Tuning a minibinder against a Chloroflexota transcriptional regulator

The starting design is a helical minibinder of 91 residues, modelled with its fourth helix lying across a largely helical face of the target. That target is an FMN-binding negative transcriptional regulator from Chloroflexota, or possibly one domain of it. All structures and binding effects described here are computed, and none has been measured.

Target sequence: MDVLYIPKQYQETDPAVIADFIKHNDFATVISVVEGLPVASHIPLELVDQDGKQLLWGHFARANKQWQSFDPDQQILVIFAGAHSYISPRWYTQPQVPTWNYMVVHVYGKPRLIHEGPELYNIVHRLTAIYEANAATPPYTLESLPPDLVEKQLKGIVGFEIVVERIEAKFKMSQNRDAESYANIIEALHATGDDVKQAVAAEMERRQDGLFGE

Starting binder: SAEYAAAAKRLTDKLKKAGFSKASLSKFQRDLEILAENGNPEAAELLAQVNAIVADPDATKSEIIRLFMALMDLVNKIEIEIDPDLRKYFQ

Along binder helix 4, I65, F68, M69 and M72 cover a surface that includes target P118, Y121, P147 and V150. Farther along, binder D73, N76 and E79 meet the polar target residues N122, H125 and R126. Helix 1 and the loop carrying F20 flank one end of the interface, while Y89 and F90 of helix 5 reach target I130 at the other. Each variant is compared with the parent sequence, meaning the best design up to that point.

Binder G19, in the loop after helix 1, only grazes target P118. Is G19Y a predicted upgrade over the parent sequence for binding? No, it is a large downgrade. The tyrosine also just grazes P118, so the contacts do not explain the loss. The loop may need a backbone shape that glycine adopts more easily.

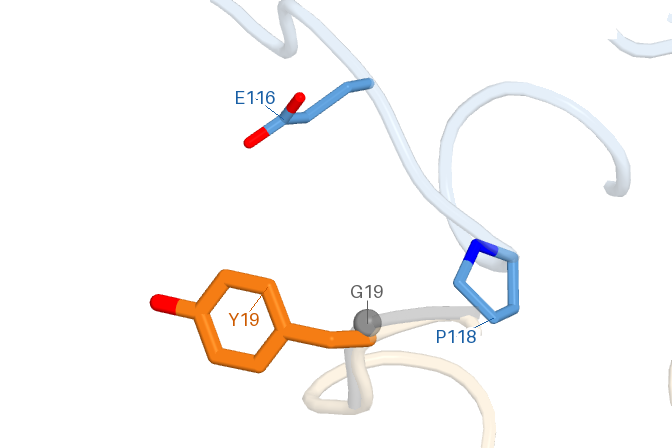
G19Y near target E116 and P118, with the old residue gray, the new side chain orange and the target's residues blue. Dashes in these pictures mark polar contacts in a single prediction; the text follows the consensus of the predictions, so the two can differ.

Binder D73 hydrogen-bonds to target H125 and presses against E143, a residue of like charge, while binder I82 has no steady target contact. Do D73S and I82E together leave predicted affinity intact? No, it actually increases, and both edits enter the parent sequence. S73 hydrogen-bonds to E143, and E82 stays clear of the target. Replacing repulsion between acids with a hydrogen bond is the likely benefit, although this variant cannot separate the edits.

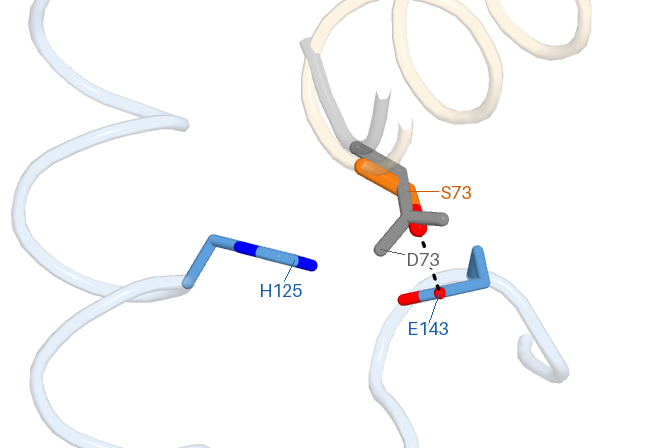
D73S with target H125 and E143.

Binder N76 hydrogen-bonds to target N122, H125 and R126, and binder F90 rests on target A129 and I130. What happens to computed affinity when N76S and F90N are introduced? It falls steeply, and the variant has no reliable binding pose. Serine is probably too short to span the partners of asparagine, and N90 puts a polar group where a ring covered nonpolar surface. Either change could account for the loss.

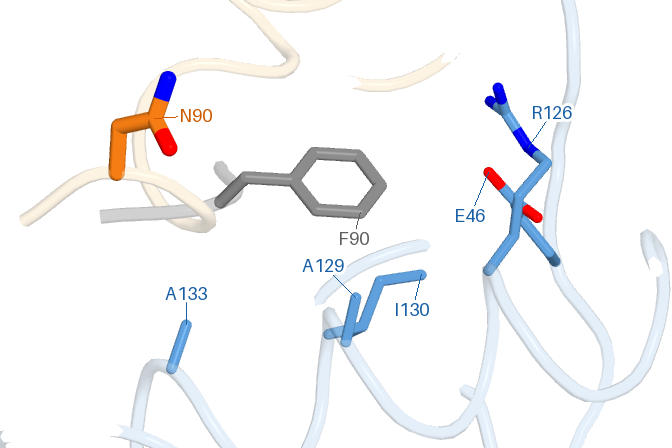
F90N laid onto the earlier design's pose, near target R126, A129, I130 and A133.

The binder's loop residue F20 lies against target G117, P118 and L154. Is F20W expected to improve binding over the parent sequence? No, it is a sideways move, and F20 stays. Tryptophan keeps G117 and P118 but trades L154 for Y121. The larger ring seems to exchange one nonpolar contact for another of similar value.

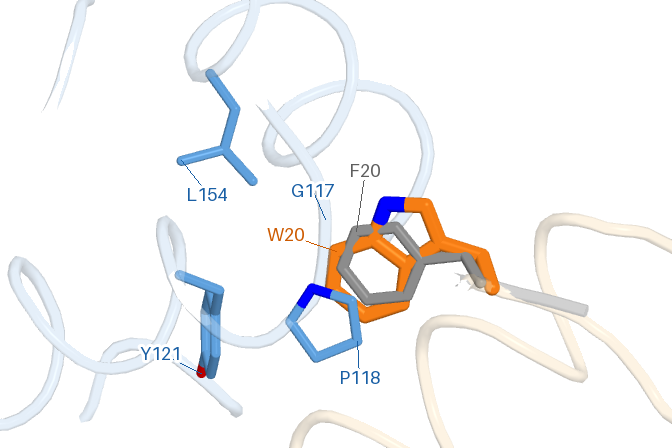
F20W with target G117, P118, Y121 and L154.

Binder F68 sits against target P118, and binder E79 forms a salt bridge with target R126. Does modelled affinity survive F68L and E79Q intact? No, it drops sharply. L68 scarcely reaches P118, and Q79 makes a hydrogen bond to R126 in place of the salt bridge. Aromatic rings stack well on proline, and an acid attracts arginine more strongly than an amide does, so both edits may contribute.

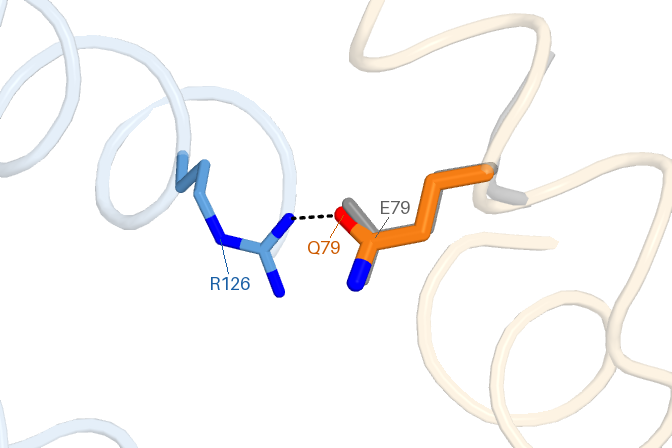
E79Q with target R126.

In helix 5, binder Y89 leans on target K23 and I130. What does Y89R do to predicted affinity? Affinity holds roughly steady, and Y89 is retained. Arginine keeps those contacts, hydrogen-bonds to the K23 backbone and forms a salt bridge with target D26. Polar contacts at an exposed edge compete with water, which may be why they bring no clear gain.

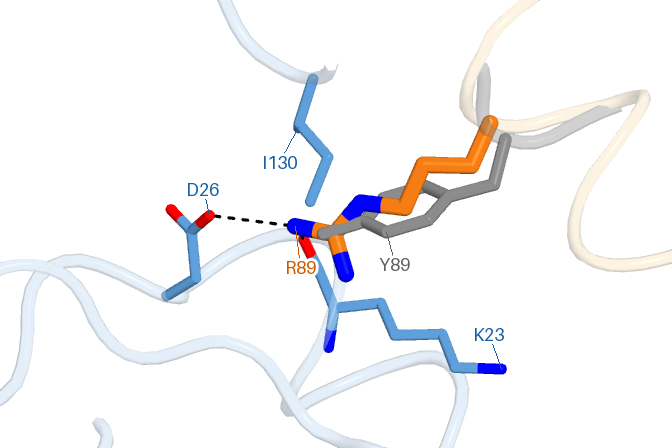
Y89R with target K23, D26 and I130.

Binder F20 covers target G117, P118 and L154, and binder S73 hydrogen-bonds to target E143. Are F20R and S73D a computed upgrade for binding? No, they are a severe downgrade, with no convincing pose. Arginine would bring charge to a nonpolar patch, and aspartate would restore the repulsion with E143. The starting design holds a pose despite having D73, which suggests that F20R bears at least part of the cost.

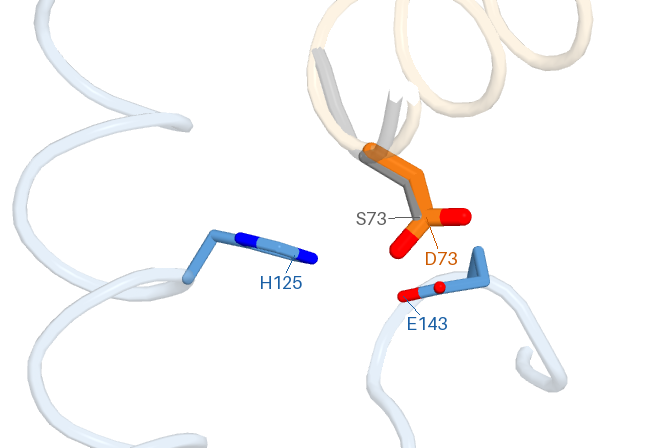
S73D laid onto the earlier design's pose, with target H125 and E143.

Binder L15, in helix 1, lightly brushes target P118 and E119, while binder E79 pairs with target R126. Do L15M and E79R leave expected affinity intact? No, it drops a long way. M15 touches as lightly as leucine does, but R79 lies against the like charge of R126, and binder K16 now sits near target R112, also positive. The charge reversal is the likelier cause. It is not isolated, but both variants that remove the acid at 79 fare badly.

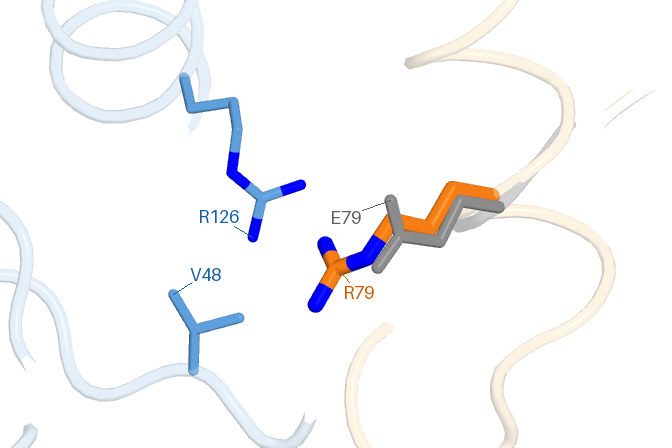
E79R with target V48 and R126.

In the parent sequence, binder S62 skims target P147 and D148, and binder N76 bonds with target N122, H125 and R126. How does predicted affinity respond to S62T and N76S? It falls heavily, and no dependable pose emerges. N76S has now accompanied a lost pose alongside two different edits, which points to the asparagine's hydrogen bonds as an anchor. A cost from the branched threonine in helix 4 remains possible.

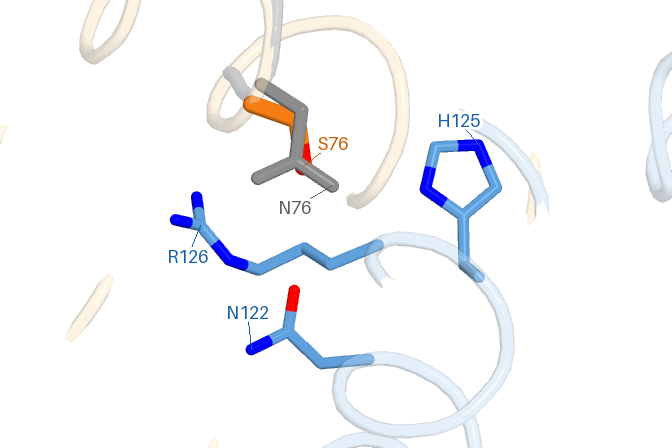
N76S with target N122, H125 and R126.

Binder R66 rests on target P147, and the hydroxyl of binder S73 meets target E143. Do R66F and S73Y make a better binder than the parent sequence in the model? No, they make a far worse one, whose placement is uncertain. Tyrosine keeps a hydroxyl but carries it much farther out, and may crowd H125 and E143. Phenylalanine at 66 also removes a positive charge near an acidic stretch of the target, so the cause is unresolved.

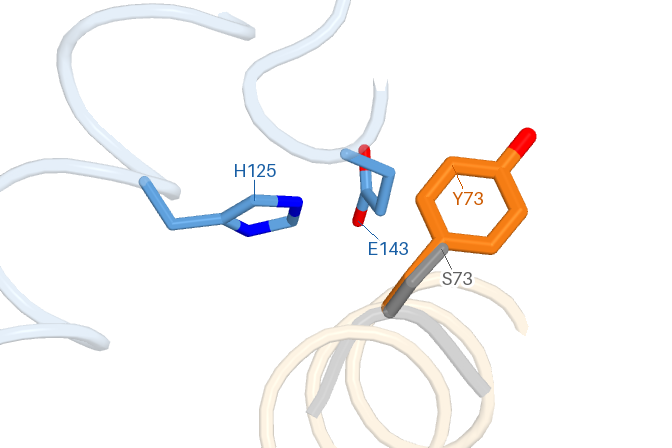
S73Y with target H125 and E143.

Binder K16 lies along target E119, and binder M69 nestles among target Y121, E143, P147 and V150. Is predicted affinity preserved with K16Y and M69R? No, it plunges, and the model finds no trustworthy pose. Although E143 is nearby, arginine at 69 would probably bury its charge in a mostly nonpolar pocket. Losing the lysine beside acidic E119 may add to the damage.

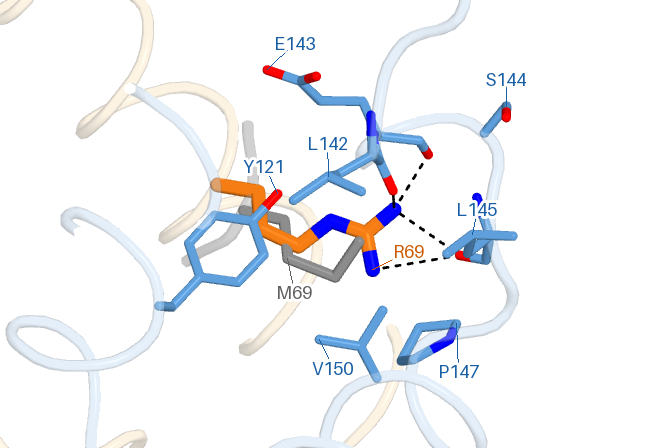
M69R with surrounding target residues, including Y121, E143, P147 and V150.

Binder M72 contacts target P118, Y121 and N122, while binder D85, in helix 5, has no lasting partner on the target. What happens to modelled affinity when M72L and D85V are introduced? It rises, and both edits join the parent sequence. L72 keeps the same neighbours, V85 grazes target K23, and binder M69 loses touch with target P147. These contacts do not explain the gain. Leucine may give up less flexibility on binding than methionine, but D85V could also be responsible.

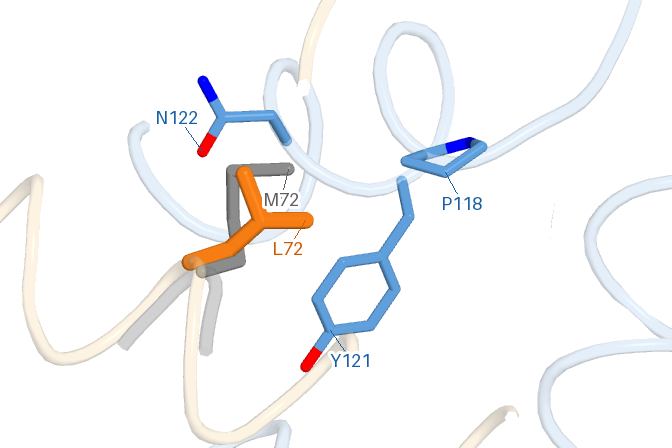
M72L with target P118, Y121 and N122.

In this updated parent sequence, binder F20 still touches target G117, P118 and L154. Is F20W a predicted upgrade in this setting? No, it is again a sideways move, and phenylalanine remains. W20 makes the same exchange of L154 for Y121, supporting the idea that either ring serves this patch about equally.

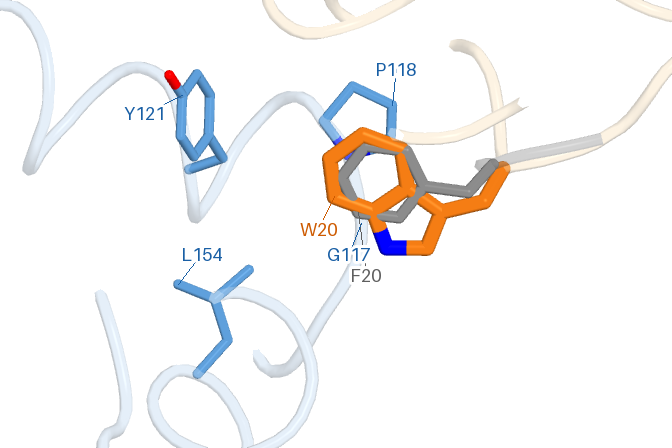
F20W in the updated binder, with target G117, P118, Y121 and L154.

Binder L72 sits against target P118, Y121 and N122. Does L72I leave computed affinity unchanged? No, affinity increases, and I72 is carried forward. Isoleucine keeps those contacts and also reaches target H125. Elsewhere, binder A18 settles on target P118, and binder Y89 gives up target I130 and the K23 backbone hydrogen bond in favor of touching H24 and hydrogen-bonding to D20. This lone edit earns the credit, and since the two side chains are the same size, the likely reason is a better-fitting shape.

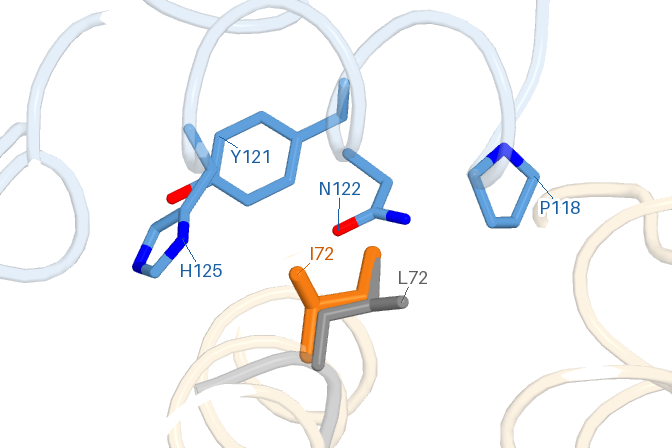
L72I with target P118, Y121, N122 and H125.

Binder L15 makes glancing contact with target P118, E119 and N122, and binder F20 covers target G117, P118 and L154. What becomes of expected affinity with L15V and F20A? It falls sharply, so neither edit is kept. V15 has no steady target contact, A20 retains only P118, and the binder shifts. Binder K16 leaves target Q50, R112 and E119 and approaches the like charge of R126. New bonds from binder R66 to target E151 and binder S73 to target Y121 evidently do not compensate. Shrinking both side chains probably removes support from this flank, though their shares are unknown.

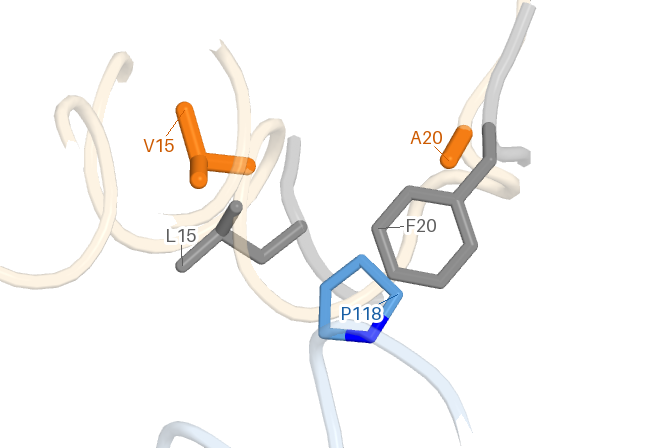
F20A and L15V near target P118, with the old binder laid onto the new pose.

The best design overall is the variant produced by L72I, which differs from the start by M72I, D73S, I82E and D85V. It is predicted to bind far better than the starting design, with a confidently modelled interface.

Final binder: SAEYAAAAKRLTDKLKKAGFSKASLSKFQRDLEILAENGNPEAAELLAQVNAIVADPDATKSEIIRLFMALISLVNKIEIEEDPVLRKYFQ

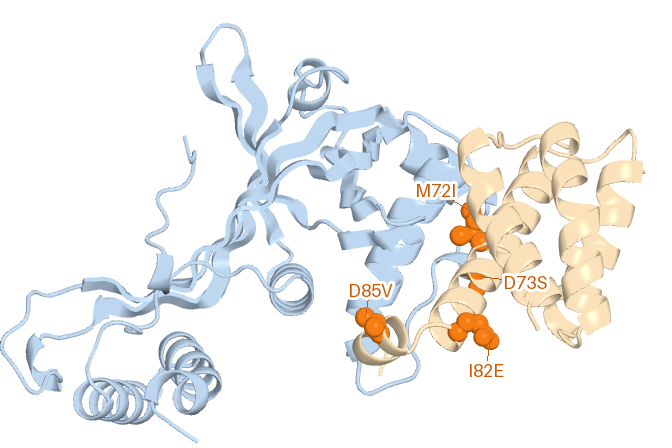
The final complex, with the target pale blue, the binder pale orange and side chains that differ from the start shown as orange spheres.

Against this target, the predictions favor a nonpolar centre on binder helix 4, with F68 on target P118, M69 beside target Y121 and V150, and isoleucine at 72. An aromatic residue at binder 20, either phenylalanine or tryptophan, extends that patch. Beside it they favor matched polar groups: a small, neutral serine at binder 73 facing target E143, asparagine at 76 for target N122, H125 and R126, and glutamate at 79 for R126. At the edges, they support keeping binder G19, K16 near the target's acids and F90 on target A129 and I130, while binder 89 accepts tyrosine or arginine.

The predictions disfavor like charges facing target E143 or R126, arginine at binder 20 or 69, tyrosine at 19 or 73, and smaller side chains at 20, 68, 76 or 90. Apart from G19Y, these warnings come from paired edits, so they are less certain than the predicted preference for isoleucine over leucine at 72.